Mutating a helical minibinder against an archaeal TrmB-family protein

The starting design was a helical minibinder of 67 residues that had no well-defined position on its target, an archaeal protein containing the N-terminal domain of the transcription regulator TrmB. All structures and outcomes here were computed, and none was tested in the lab.

Target: MVSMEQVENDMARELMVSMDVIKVYMLLIRKGMLNAREIADELKIDISKVNDALSNLLRDGACIEINGRYEALNPRFAVTNMYRMLCLRMNREVKRNERIDGIASILEKVYDDARR

Starting binder: MTEEEREQLRQMFSKGYLAEKAFAEAGEADPSELEVGKESVEEVAEKFGEDAKPIADEFLEAIKELE

In silico complex, binder last:
Amino acid sequence: MVSMEQVENDMARELMVSMDVIKVYMLLIRKGMLNAREIADELKIDISKVNDALSNLLRDGACIEINGRYEALNPRFAVTNMYRMLCLRMNREVKRNERIDGIASILEKVYDDARR
Amino acid sequence: MTEEEREQLRQMFSKGYLAEKAFAEAGEADPSELEVGKESVEEVAEKFGEDAKPIADEFLEAIKELE
């Protein structure tokens, strides 16, 4: 059975982003609309690192900002956006990646469960 | 809804559309992923309120061409 920690590590590796980005995203899919201070307090990381992670997620189209609060997109959509942006940065063709699709599917279940 | 929020929403939907379009052009479109994408767009637009509906509708119309 794949642990969520392993999924997070795989996601960081496949999308070539820091673990801070992954941890912020994972918190948002579980808890929903949070501001940067709430995120920093929950994850116990410096708010400057939270802001950097949020900027990365916004740039890649993985979250939105509404009145100073951040909300994650459904992982099926968000992970696909992040993967396409990676492909563009690496000058790669955008093709299906089974590991990315698998990660998106696992995280979608986490997202759906948190929102029911 | 501010003009910056409109632009953020447009850019986000555009990134999603372009990703799905690239998959469709490669013969790798997935109808279930497109359906989840439509649901995600509607959910996101709801967070911005009714001002976001026209922007969401543009994306939803564009996605129909990929089905």

Each round mutated the baseline, meaning the best design so far, and was judged against it.

Round 1 combined A19R in the binder's first helix with V36Y and E43A in its second, and ranked worse. Neither version could be placed reliably on the target, so contacts offered no explanation.

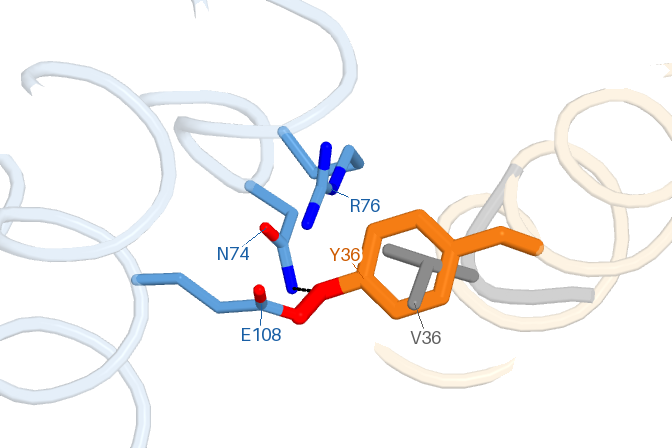
V36Y near target Asn74, Arg76 and Glu108, with the old side chain in gray, the new one in orange and the target's residues in blue. The close-ups each come from a single predicted structure, whose polar contacts are dashed; some don't hold up in repeat predictions, and the text doesn't count them.

Round 2, F48L, was also predicted to bind worse. It traded an aromatic ring in the second helix for a smaller, branched side chain, and the binder's position stayed uncertain.

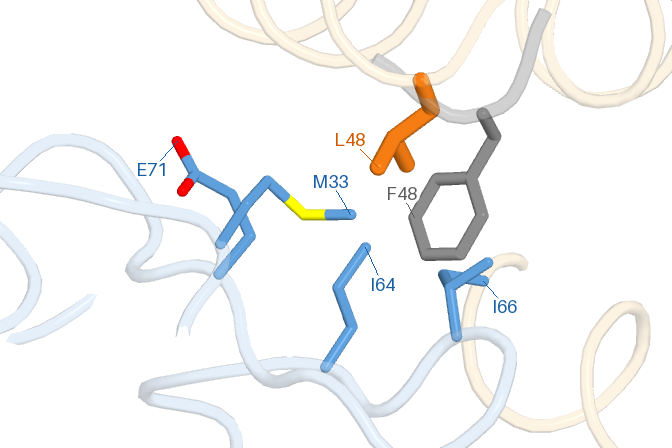
F48L near target Ile64, Ile66 and Glu71, with the old binder overlaid on the new pose.

In round 3, M12Y was computed to be unfavorable. A bulky, polar-tipped ring replaced a flexible methionine in the first helix, again without yielding trustworthy contacts.

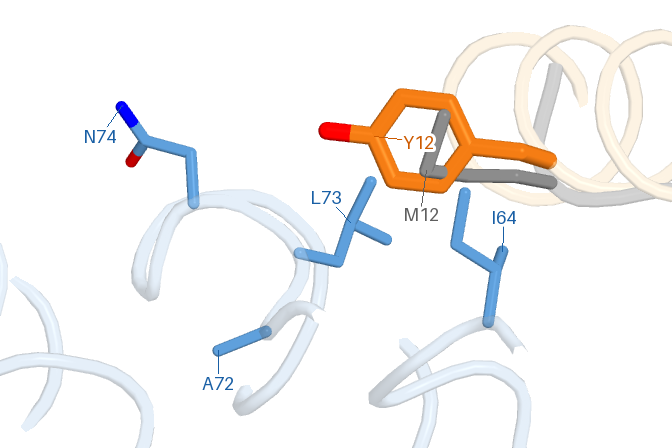
M12Y near target Ile64, Leu73 and Asn74, with the old binder overlaid on the new pose.

Round 4 tried E28M, which ranked worse. Removing this negative charge from the loop between the two helices left the binder as unsettled as before.

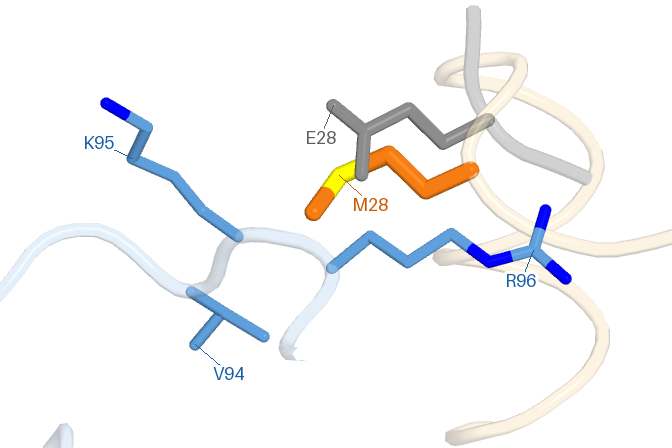
E28M beside target Val94, Lys95 and Arg96.

Round 5 tried M12L, which was predicted to bind far better and became the baseline. The binder now took up a definite position, with its Leu12 nestled against target Gly61, Leu73 and Phe77. Leucine probably fitted this hydrophobic patch more snugly than either floppy methionine or the larger tyrosine.

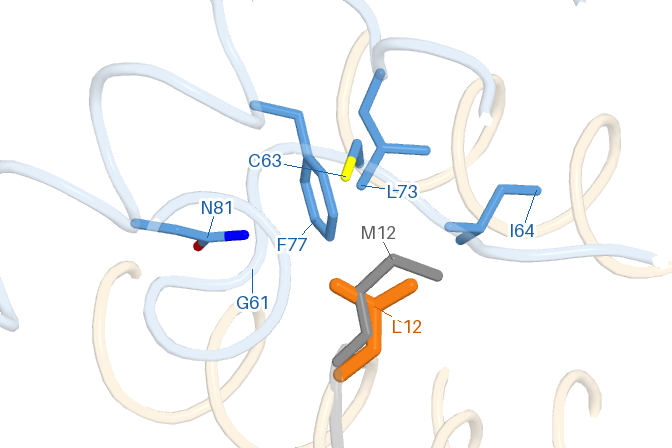
M12L among target Gly61, Ile64, Leu73 and Phe77.

In round 6, F23W ranked far worse. The binder's Phe23, in the first helix, had rested against target Thr80, Tyr83, Val94, Lys95 and Arg96. Tryptophan lost Tyr83, and the backbone of binder Glu28 lost a hydrogen bond to target Arg96. The double ring may have been too broad and rigid for the site.

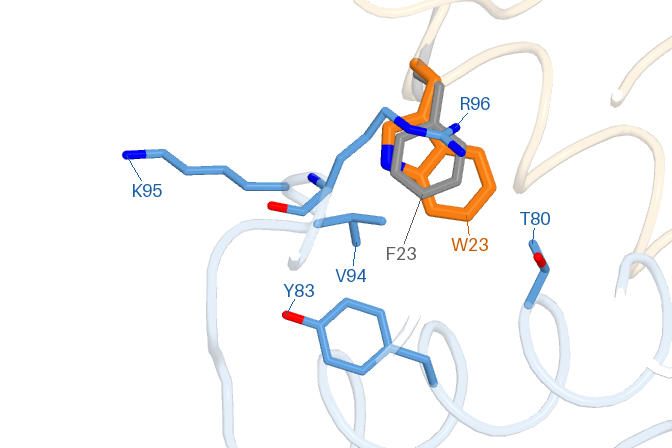
F23W with target Thr80, Tyr83, Val94, Lys95 and Arg96.

Round 7 brought L18Q, E20Q and E33W, which together ranked better and were kept. In the second helix, binder Glu33 had made a hydrogen bond to target Thr80 and a salt bridge with Arg96, but sat near the like-charged Asp101. Tryptophan instead lay against target Arg76, Arg96, Asp101 and Ala104. In the first helix, Gln18 kept leucine's contact with target Arg84, and Gln20 remained peripheral. Less repulsion and a broad ring against the arginines may explain the gain, though no mutation was tested alone. Binder Glu28 lost its backbone hydrogen bond here too, suggesting that bond was dispensable.

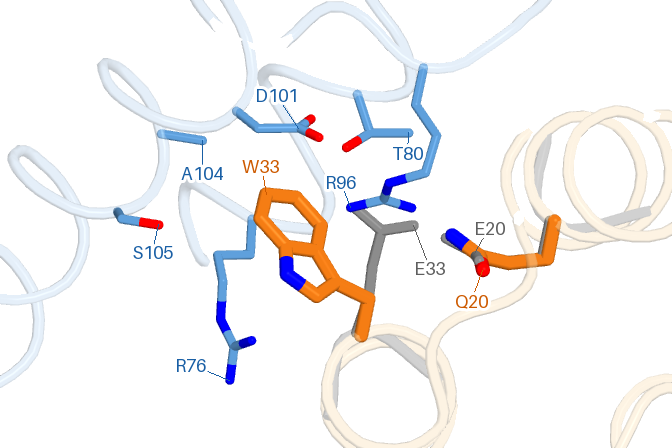
E33W and E20Q with target Arg76, Thr80, Arg96, Asp101 and Ala104.

Round 8 combined E5R, E28G and E43L, and was computed to be strongly unfavorable. Binder Arg5, in the first helix, gained a salt bridge and a hydrogen bond with target Glu65, while Leu43 only grazed the target. Gly28 gave up the glutamate's packing on target Arg96 and its hydrogen bond to that residue's backbone. Binder Gln8 also lost its bond to the backbone of target Glu65. These losses may have outweighed the new charge pair.

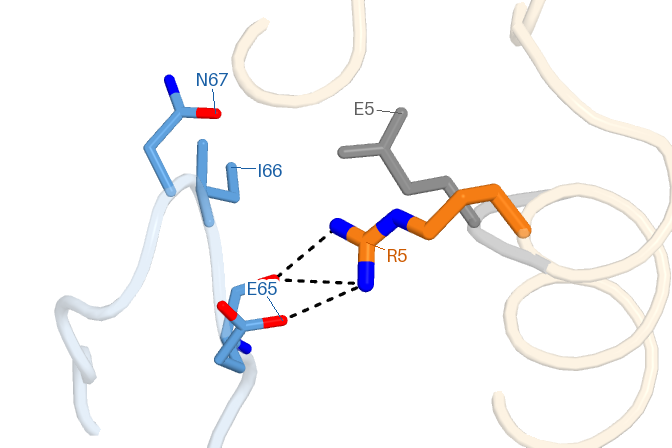
E5R beside target Glu65, Ile66 and Asn67.

In round 9, G37A was predicted to bind better and joined the baseline. Glycine in the second helix had only brushed target Phe77, whereas alanine packed against it. The added methyl group probably filled a small gap, and may also have steadied the helix.

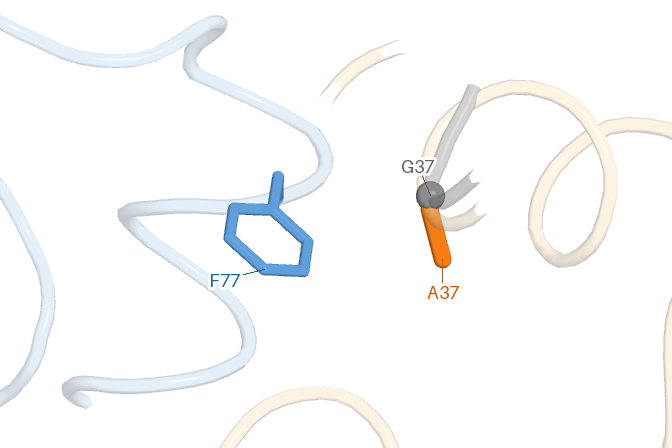
G37A beside target Phe77.

Round 10, V44Y, ranked far worse. Valine in the second helix had leaned on target Ile64. Tyrosine moved onto target Leu73 and hydrogen-bonded to Tyr111 and the backbone of Ala72 and Asn74. Meanwhile binder Leu12 lost target Phe77, and binder Trp33 lost target Arg96 and Asp101. Accommodating the ring apparently cost more than its new bonds returned.

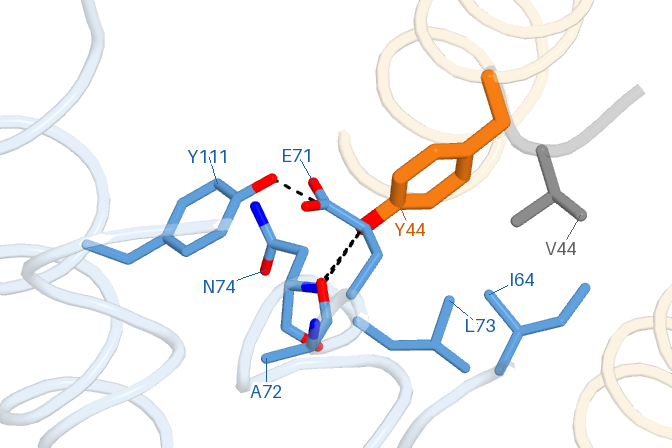
V44Y with target Ile64, Ala72, Leu73, Asn74 and Tyr111.

With E28M, D30K and S40N, round 11 was predicted to bind far worse. In the binder's loop, Met28 still touched target Lys95 and Arg96 but lacked glutamate's hydrogen bond, and Lys30 found no lasting partner. Binder Asn40, in the second helix, added target Leu73 to serine's contact with Phe77. The whole binder shifted, parting its Leu12 from target Phe77, and no single mutation could be blamed.

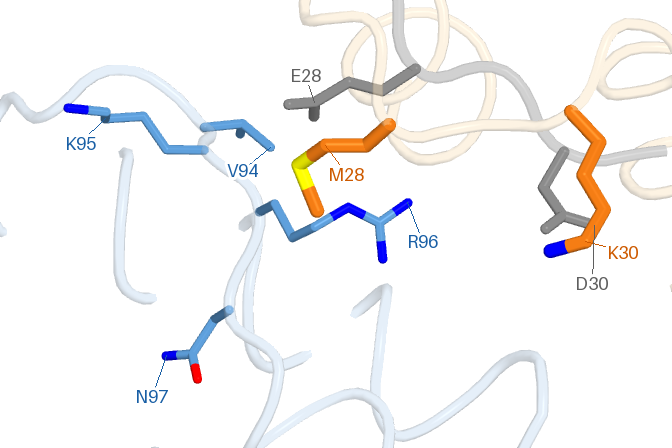
E28M and D30K near target Val94, Lys95, Arg96 and Asn97.

Round 12 tried E28D, which ranked about the same and was not kept. Aspartate no longer reached target Lys95, but preserved both the packing on Arg96 and the hydrogen bond to its backbone. A carboxylate of either length seemed to serve.

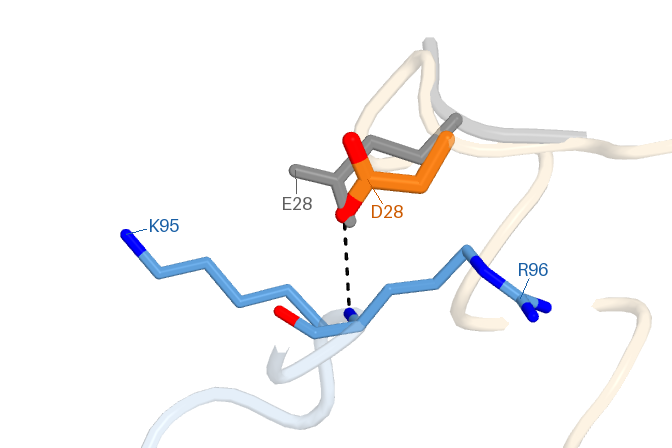
E28D beside target Lys95 and Arg96.

In round 13, F23R was computed to be roughly neutral, so phenylalanine stayed. Arginine still touched target Thr80, but exchanged packing on Val94, Lys95 and Arg96 for a salt bridge with Asp101. Binder Leu12 lost target Phe77, and binder Glu28 lost its hydrogen bond. The salt bridge, with new packing by binder Ala19 and Ala26, may have compensated.

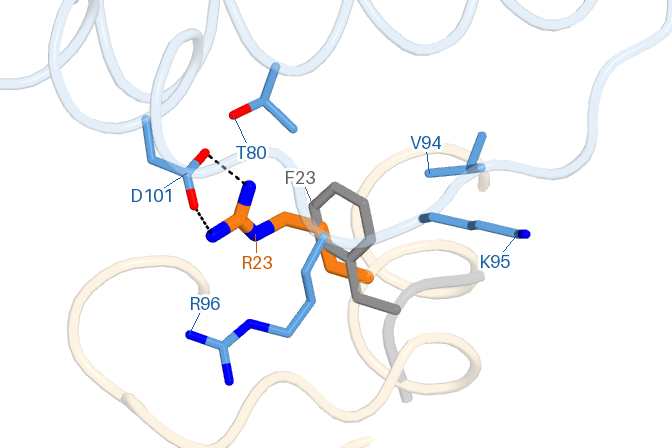
F23R with target Thr80, Val94, Lys95, Arg96 and Asp101.

Round 14 combined L12Q, F23D and F48L, and ranked far worse. The binder no longer had a reliable position. All three replaced side chains had packed against the target, binder Phe48 doing so at target Ile66. Making two of them polar and shrinking the third probably removed too much hydrophobic contact.

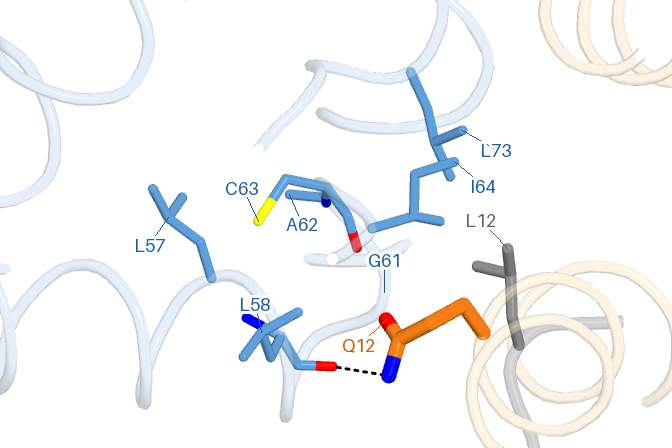
L12Q near target Leu58, Gly61, Ile64 and Leu73.

In round 15, G16L, S32P and F48G were computed to be highly unfavorable. Binder Leu16, in the first helix, gained packing on target Phe77, Asn81 and Met85. In the second helix, Pro32 lost serine's hydrogen bond to target Arg76, and Gly48 scarcely reached target Ile66. The binder moved, pulling its Leu12 off target Leu73 and Phe77. Crowding, lost contacts or a disturbed helix could each have contributed.

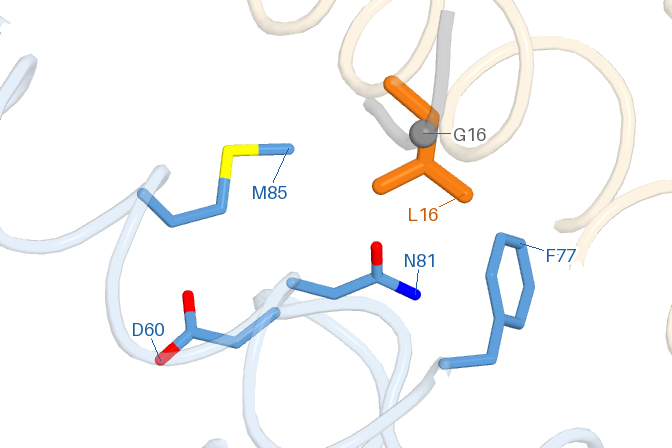
G16L near target Phe77, Asn81 and Met85, with the old binder overlaid on the new pose.

Round 16, K47Q, was predicted to bind far worse. Lysine in the second helix had lain against target Ile66 and Glu71, forming a salt bridge with the latter. Glutamine instead hydrogen-bonded to target Tyr111 and the backbone of Ala72, while binder Lys15 lost target Met85 and binder Trp33 lost target Arg96. The charge pair had probably helped hold the helix in place.

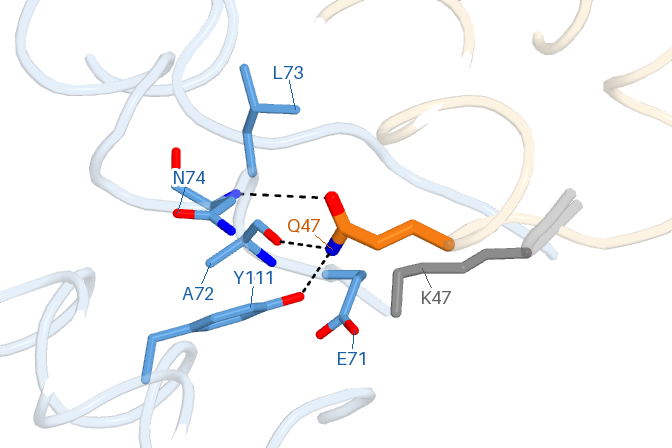
K47Q near target Glu71, Ala72 and Tyr111, with the old binder overlaid on the new pose.

The best design overall came from round 9 and carried M12L, L18Q, E20Q, E33W and G37A. It ranked far better than the start and had a confidently predicted interface.

Final binder: MTEEEREQLRQLFSKGYQAQKAFAEAGEADPSWLEVAKESVEEVAEKFGEDAKPIADEFLEAIKELE

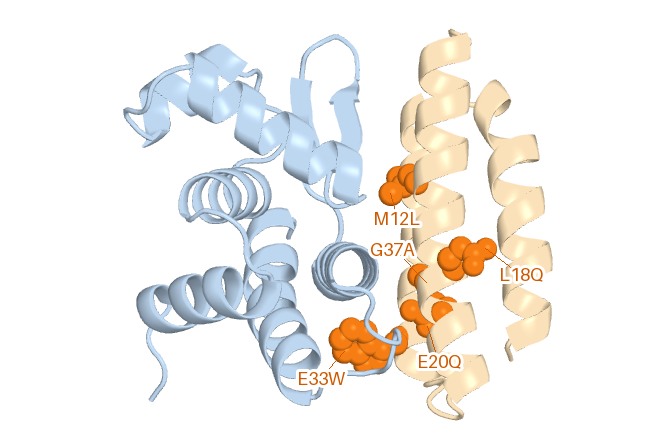
The final complex, with the target in pale blue, the binder in pale orange and the side chains that differ from the start as orange spheres.

The predictions favored compact hydrophobic side chains around target Leu73 and Phe77: above all leucine at binder position 12, supported by alanine at 37. Around target Arg96, they favored phenylalanine or arginine at binder position 23 and an acidic residue at 28. Tryptophan at 33 also covered that area, though it arrived with two other mutations. Near target Ile64, Ile66 and Glu71, the preferred binder had a small hydrophobic residue at 44, a positively charged lysine at 47 and phenylalanine at 48. Binder Gln8 and Ser32 added hydrogen bonds to target Glu65 and Arg76, respectively.

The predictions disfavored tyrosine at binder positions 12 and 44, tryptophan at 23, and replacing the charged lysine at 47 with glutamine. New hydrogen bonds or extra bulk tended to rank poorly when they came at the expense of packing that was already in place.